# Designing a minibinder for a Streptococcus transcriptional regulator

The target is a transcriptional regulator from Streptococcus.

Target sequence: CEAICSLENELLKVSSNTLIYLKALNTLSNFYSLVGREQEYEANYSHLIELYQTKNLDHQEFLFGYIRVRYNYAHYLVSKEKYNEAIQEALETIELCKQRQTSYQLAPLLILVGNAGAKFLDREQVKNYYIEARELCKIYNNPLMLMKIENYLKELDTV

Starting binder: MSIKIEPIIIPLSKGRKLIITLEYDEDIPEDDQFYAQTDENGNELDPADFSDEDKEIIKKALE

Co-folded model of the target and the binder:
Amino acid sequence: CEAICSLENELLKVSSNTLIYLKALNTLSNFYSLVGREQEYEANYSHLIELYQTKNLDHQEFLFGYIRVRYNYAHYLVSKEKYNEAIQEALETIELCKQRQTSYQLAPLLILVGNAGAKFLDREQVKNYYIEARELCKIYNNPLMLMKIENYLKELDTV
Amino acid sequence: MSIKIEPIIIPLSKGRKLIITLEYDEDIPEDDQFYAQTDENGNELDPADFSDEDKEIIKKALE
């Protein structure tokens, strides 16, 4: 509890208009999720979205922070087995990445859509999400994520 | 007024660490203010990417 209490106390002292506040609030929110304090997580997520909507996303640090918050939320939705909602959140975030011409979190988002949709999306759609993530991982030389994607693709091919 | 917390350090599996640092003072230049969530080498970490094992370690450290 000391880490959570420490962050809570320090955030009272930081202006909510700052990037530092936004980043630390997201960390605190993810900690709430890990310890099962879901109502506090969801309240913080709503607050984070409201704050980011007031920021100029042409600035990379705010854009990446916003993408990260939404990626974290999609992951939270998966953990609650809210797969359709997680897929929608991730797809909107993927579209934002493409519109802003950034690969930040793009491969993880594609993997999340594939994993969350593996049982009910069209098999070729799921495969295409994994293939796109694989190509990104080849470009950025991410061998650990590549290995995970190859396993996911193998699982799709086995009937 | 200057805010400087002791780093929050959570040991993870395989000798890794999660380190959280915060330095904020409204009276210093914004470029000297920072928040970081990193490993022991300064590489940025995202809790959503942690293994189930490391998530459980962090959960226990937070409780």
């Amino acid at each position: 509890c000391e880490a959570i209490c420490s962050l809570e106390n320090e955030l009272l002292k930081v202006s909510s208009n700052t990037l530092i506040y936004l980043k630390a609030l997201n960390t605190l929110s993810n900690f709430y999720s890990l310890v099962g304090r879901e109502q506090e997580y969801e309240a913080n997520y709503s607050h984070l979205i409201e704050l980011y909507q007031t920021k100029n996303l042409d600035h990379q640090e705010f854009l990446f922070g916003y993408i990260r918050v939404r990626y974290n939320y999609a992951h939270y939705l998966v953990s609650k087995e809210k797969y359709n909602e997680a897929i929608q959140e991730a797809l909107e975030t993927i579209e934002l990445c493409k519109q802003r011409q950034t690969s930040y979190q793009l491969a993880p988002l594609l993997i999340l859509v594939g994993n969350a949709g593996a049982k009910f999306l069209d098999r070729e759609q799921v495969k295409n999400y994994y293939i796109e993530a694989r190509e990104l991982c080849k470009i950025y030389n991410n061998p650990l994520m590549l290995m995970k994607i190859e396993n996911y693709l193998k699982e799709l091919d086995t009937v | 007024m200057s805010i400087k917390i002791e780093p929050i350090i959570i040991p993870l599996s395989k000798g890794r660490k999660l380190i959280i640092t915060l330095e904020y003072d409204e009276d210093i230049p914004e470029d000297d203010q920072f928040y970081a969530q990193t490993d022991e080498n300064g590489n940025e970490l995202d809790p959503a990417d942690f293994s189930d094992e490391d998530k459980e370690i962090i959960k226990k450290a937070l409780e």

Every structure and outcome here is a computed prediction; nothing was measured.

## 1. What does proline do at binder position 48?

Prediction: A48P ranks lower than the starting design, which remains the template, the best design so far. In a binder loop, Ala48 rests against the target's Tyr71 and His75, with a backbone hydrogen bond to His75. Proline adds contact with target Asn72 but loses that bond, perhaps because its ring constrains the loop.

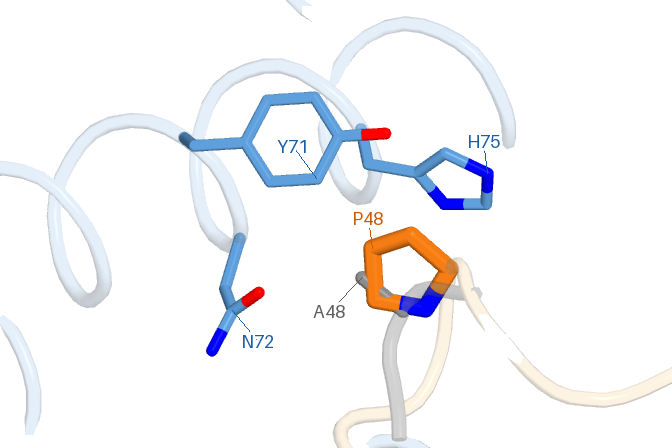
A48P beside target Tyr71, Asn72 and His75, with the old side chain gray, the new one orange and target residues blue. Throughout, dashed lines are the polar contacts of just the one model drawn; the text follows the consensus of the predictions, so the two can differ.

## 2. How does isoleucine compare with the binder's Pro47?

Prediction: P47I outperforms the template in silico and is carried forward. Proline touches target Asn30, while isoleucine also reaches Phe31. A branched hydrocarbon against an aromatic ring probably lets this loop bury more nonpolar surface.

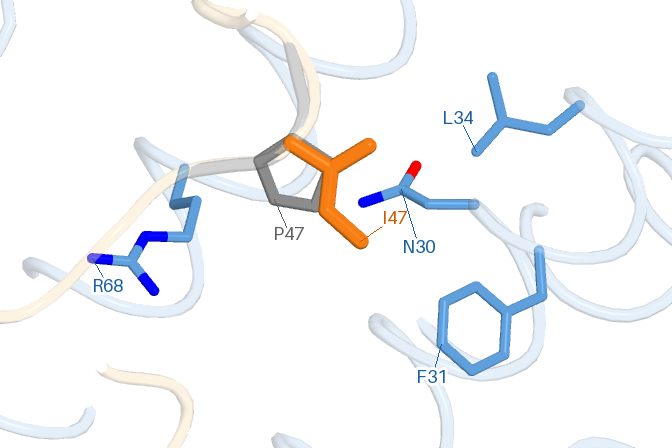
P47I with target Asn30, Phe31, Leu34 and Arg68.

## 3. What if the binder's Leu45 becomes aromatic?

Prediction: L45F ranks lower and is dropped. The loop leucine only grazes target Arg68, and phenylalanine finds no lasting partner. Binder Glu44 also loses its salt bridge to Arg68, so the ring may disturb a useful neighbor while adding nothing itself.

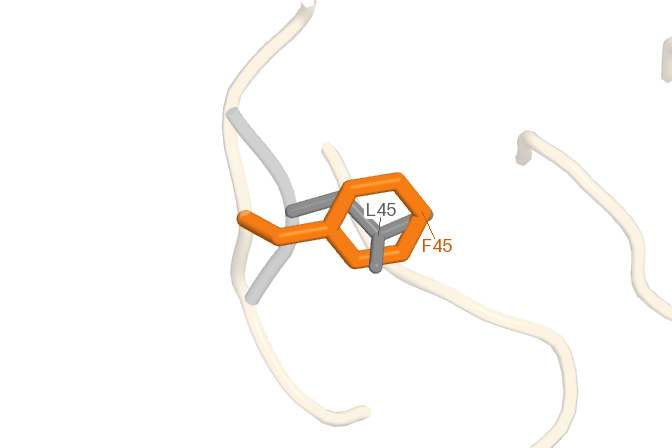
L45F, with no target residue near enough to draw.

## 4. How do larger rings fare at binder positions 22 and 24?

Prediction: Together, L22Y and Y24W rank far lower, so the template stays. Strand residue 22 shifts from target Ile20 to Glu10, and loop residue 24 adds target Lys13 to its Val14 contact. Binder Ile3 loses its hold on both Glu10 and Lys13. The rings may crowd it out, though neither mutation can be blamed alone.

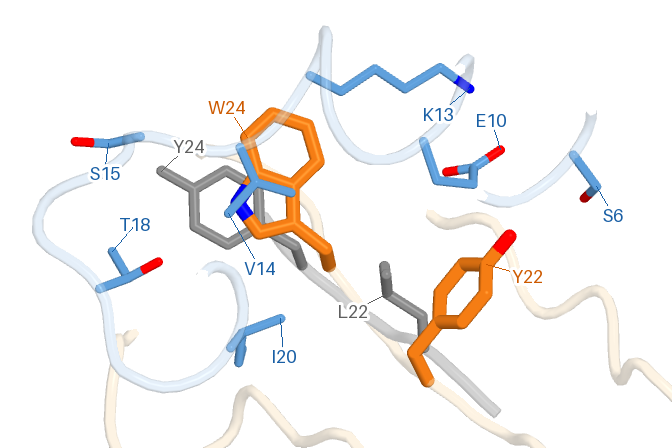
L22Y and Y24W near target Glu10, Lys13, Val14 and Ile20.

## 5. What does tyrosine do in place of the binder's Leu62?

Prediction: L62Y underperforms by a wide margin and is discarded. From the binder's helix, leucine nestles against target Ile4, Phe31 and Val35 and forms a backbone-to-backbone hydrogen bond with Cys1. Tyrosine gains a hydrogen bond to target Arg37 but gives up Phe31 and the Cys1 bond. Its long, polar-tipped ring seems a poor fit for this hydrophobic patch.

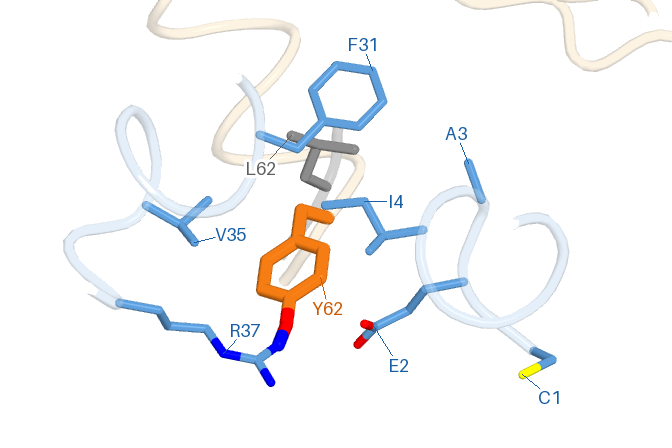
L62Y among target Cys1, Ile4, Phe31, Val35 and Arg37.

## 6. What if the binder's Glu44 turns neutral and Leu62 shrinks?

Prediction: E44Q with L62A ranks lower, and neither is kept. Glutamine cannot form the loop's salt bridge to target Arg68. Alanine retains the target's Cys1, Ile4 and Phe31 but falls short of Val35, which binder Glu63 now touches. Either loss could explain the result.

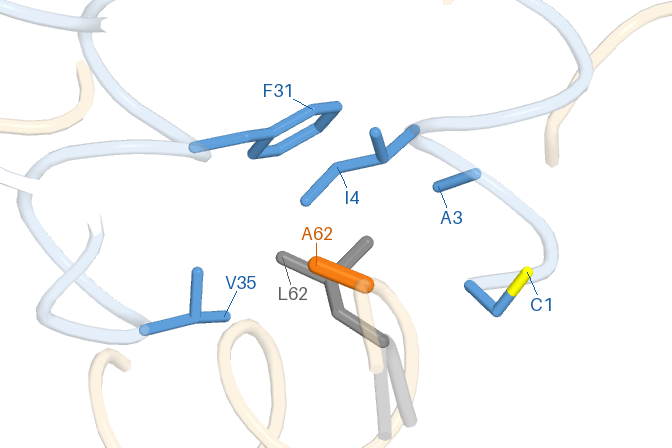
L62A with target Cys1, Ile4, Phe31 and Val35.

## 7. How does a charge fare at binder position 22?

Prediction: L22E ranks far lower, leaving the template in place. Leucine lies against target Ile20, and putting a carboxylate by that nonpolar side chain is probably costly. The variant cannot be placed reliably on the target, so its contacts are unknown.

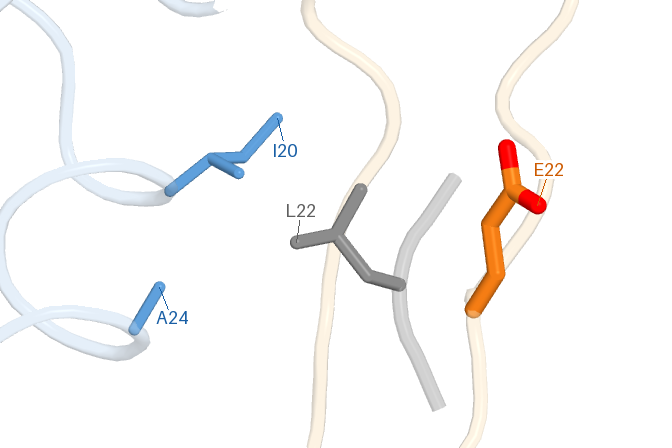
L22E with target Ile20 and Ala24.

## 8. What comes of trimming the binder's Tyr35 and Glu44?

Prediction: Y35F plus E44D ranks higher, and both join P47I in the template. On its strand, phenylalanine keeps tyrosine's contacts with target Ile20, Lys23 and Ala24, and rests against Thr27 instead of hydrogen-bonding to it. The shorter aspartate preserves the salt bridge to target Arg68. The ring and the charge appear to be the useful features, but the gain cannot be assigned to either mutation.

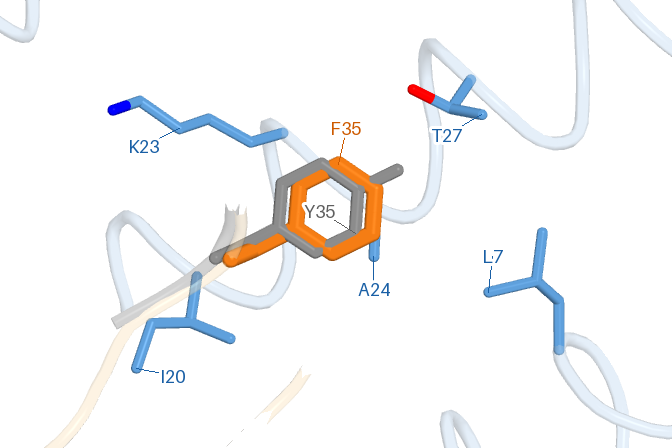
Y35F against target Ile20, Lys23, Ala24 and Thr27.

## 9. What does histidine do at the binder's N-terminus?

Prediction: M1H ranks about level with the template and is not adopted. Neither methionine nor histidine makes a stable contact with the target, which may be why the swap matters so little.

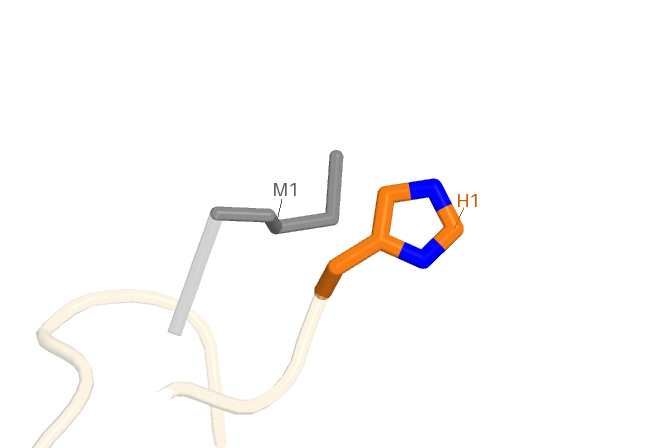
M1H, with the old binder overlaid on the new pose and no target residue near enough to draw.

## 10. What if the binder's Phe35 shrinks while Asp46 grows?

Prediction: F35S with D46W underperforms heavily and is set aside. In the template, Phe35 covers the target helix from Ile20 to Thr27, while the loop's Asp46 forms a salt bridge to target Arg68 and hydrogen bonds to Asn72 and Gln105. Serine lacks the ring and tryptophan the charge, so both sites may suffer, but the modelled complex is too uncertain to show how.

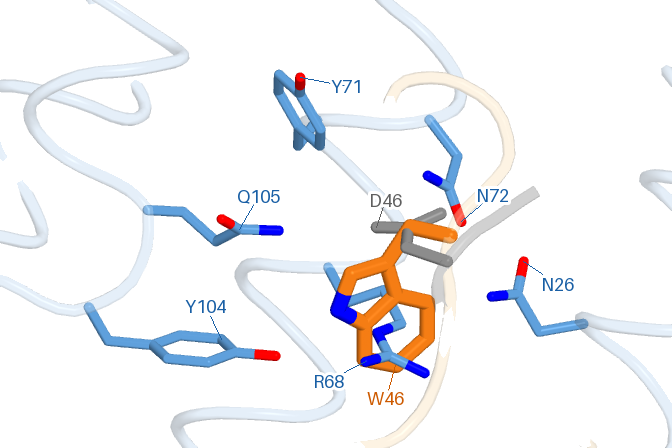
D46W, overlaid on the earlier design's pose, near target Arg68, Tyr71, Asn72 and Gln105.

## 11. How does the binder's loop respond to neutral residues at 44 and 46?

Prediction: The D44Q and D46I pair ranks far lower, and the template holds. Both salt bridges to target Arg68 disappear. Isoleucine still touches target Arg68 and Gln105, but cannot make aspartate's hydrogen bonds, and binder Asp49 loses its bond to target Tyr71. This polar patch appears to favor acids, though the two mutations' effects cannot be separated.

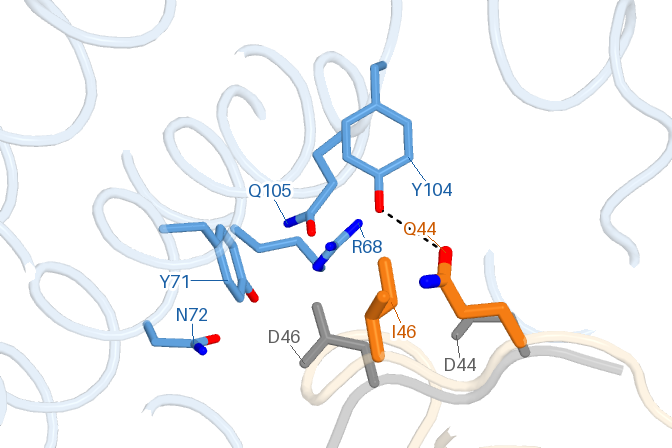
D44Q and D46I with target Arg68, Asn72, Tyr104 and Gln105.

## 12. How does methionine compare with the binder's Ile5?

Prediction: I5M ranks higher and enters the template. Isoleucine in this loop touches only target Glu10, whereas methionine spans Ser6, Leu7 and Glu10. Its longer, flexible chain probably follows the helix surface more closely. Nearby, binder Ile3 trades packing against target Lys13 for a backbone hydrogen bond to it.

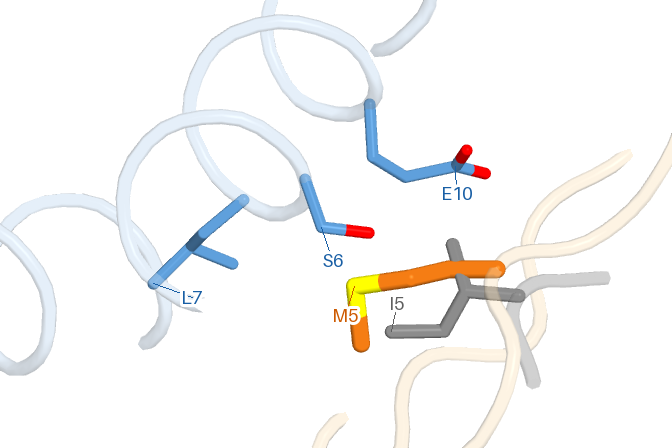
I5M along target Ser6, Leu7 and Glu10.

## 13. What if the binder's Ile3 becomes small and polar?

Prediction: I3S leaves the ranking essentially unchanged, so isoleucine stays. Serine touches target Glu10 and Lys13, replacing the loop's backbone hydrogen bond to Lys13 with a bond to Glu10. Binder Met5 and Leu22 lose some packing, so gains and losses may cancel.

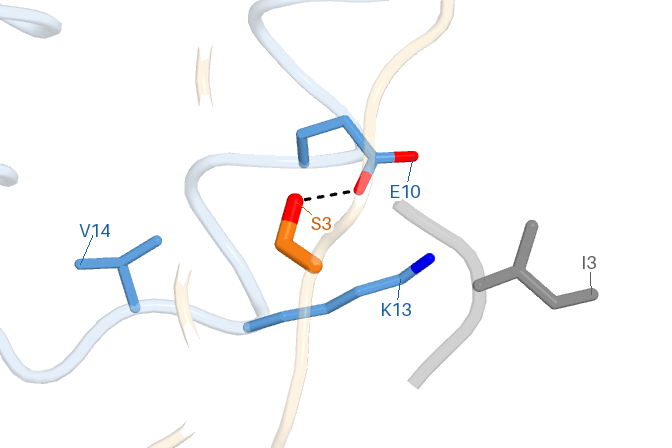
I3S near target Glu10, Lys13 and Val14, with the old binder overlaid on the new pose.

## 14. What does proline do at binder position 45?

Prediction: L45P roughly ties with the template and is not kept. Leucine's backbone hydrogen bond to target Arg68 is lost, but the backbone of binder Asp44 picks one up, which may compensate.

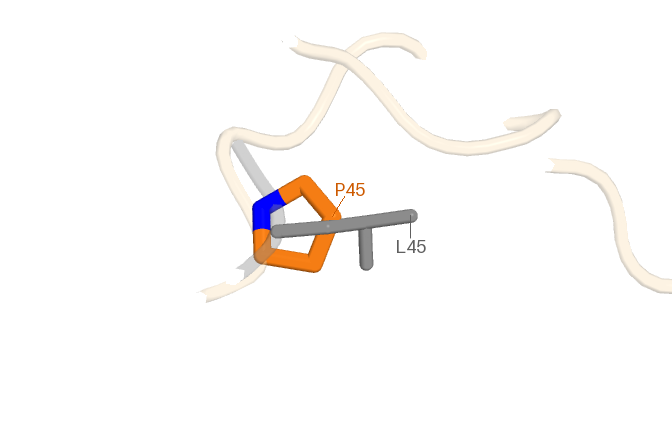
L45P, with no target residue close enough to show.

## 15. How does histidine compare with the binder's Lys59?

Prediction: K59H performs about the same in silico, and lysine remains. Both residues lean from the binder's helix onto target Leu34 and Val35, suggesting that covering this surface matters more than carrying a charge.

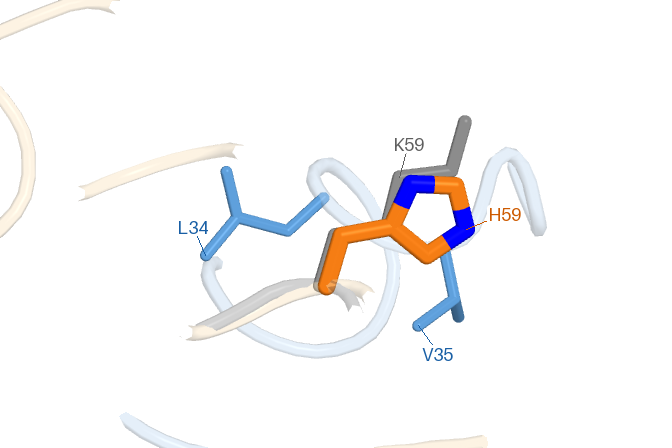
K59H beside target Leu34 and Val35.

## 16. How does an amide fare at binder position 22?

Prediction: L22Q underperforms the template and is dropped. Glutamine keeps leucine's contacts with target Glu10 and Ile20 and adds a hydrogen bond to Glu10. That bond may not repay the cost of taking an amide out of water, consistent with glutamate's result here. Elsewhere, binder Ile47 loses contact with target Asn30 and Leu34.

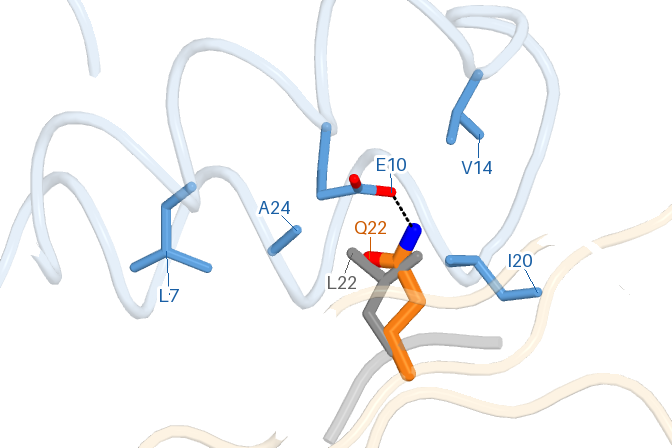
L22Q among target Leu7, Glu10, Val14, Ile20 and Ala24.

## 17. What if the binder's Lys55 becomes glutamine?

Prediction: K55Q ranks lower, so the template keeps lysine. This helix position still touches target Leu34 and gains a hydrogen bond to His75, so the local contacts do not explain the drop. The lost charge, or shifts around the binder's N-terminus, might contribute.

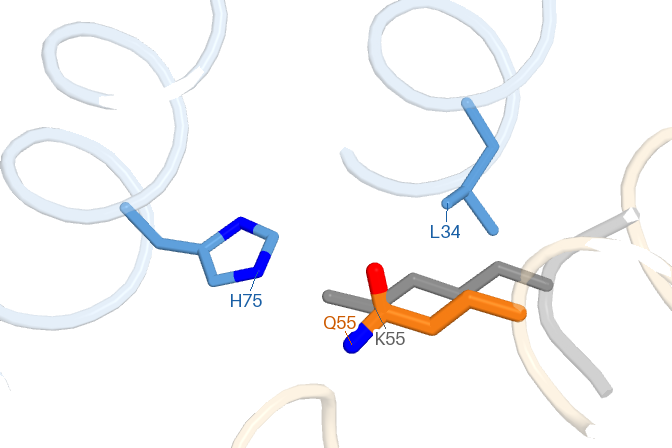
K55Q with target Leu34 and His75.

## 18. What does a hydroxyl do on the binder's Phe34?

Prediction: F34Y ranks on a par with the template and is not adopted. Either ring only brushes target Ile20 from this strand position, apparently leaving the hydroxyl little to do.

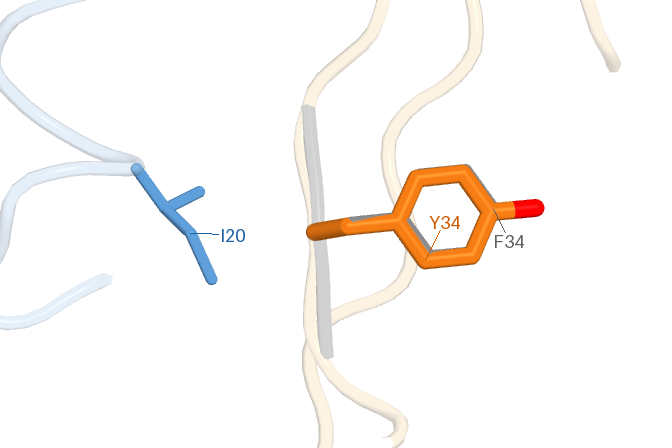
F34Y near target Ile20.

## What does this target want from a binder?

The best design carries I5M, Y35F, E44D and P47I. It ranks far higher than the start, and its interface is predicted with confidence.

Final binder: MSIKMEPIIIPLSKGRKLIITLEYDEDIPEDDQFFAQTDENGNDLDIADFSDEDKEIIKKALE

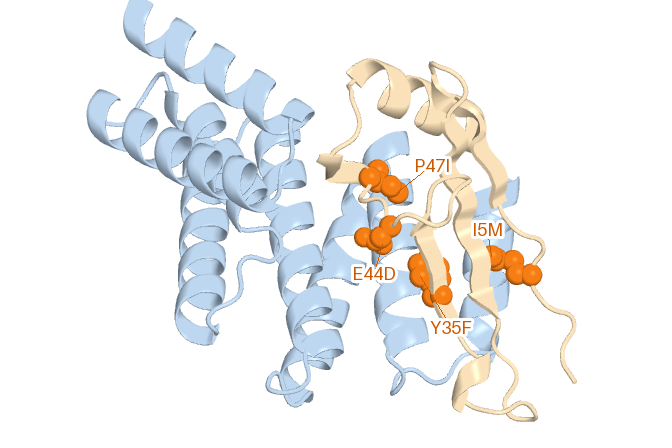
The final complex, with the target pale blue, the binder pale orange and the side chains changed from the start as orange spheres.

Along the target's helices, the predictions favor well-fitted nonpolar side chains. Binder Met5 lies across target Ser6, Leu7 and Glu10, binder Leu22 and Phe35 meet target Ile20, and binder Ile47 and Leu62 share target Phe31. At the polar patch, they favor acids at binder positions 44 and 46, both paired with target Arg68, with Asp46 also hydrogen-bonded to target Asn72 and Gln105.

The predictions argue against polar side chains at binder position 22, phenylalanine at 45, proline at 48, glutamine at 55 and tyrosine at 62, while positions 1, 3, 34 and 59 tolerate the swaps tried. An extra hydrogen bond is no guarantee of a higher rank: the favored designs extend nonpolar contact while keeping the salt bridges intact.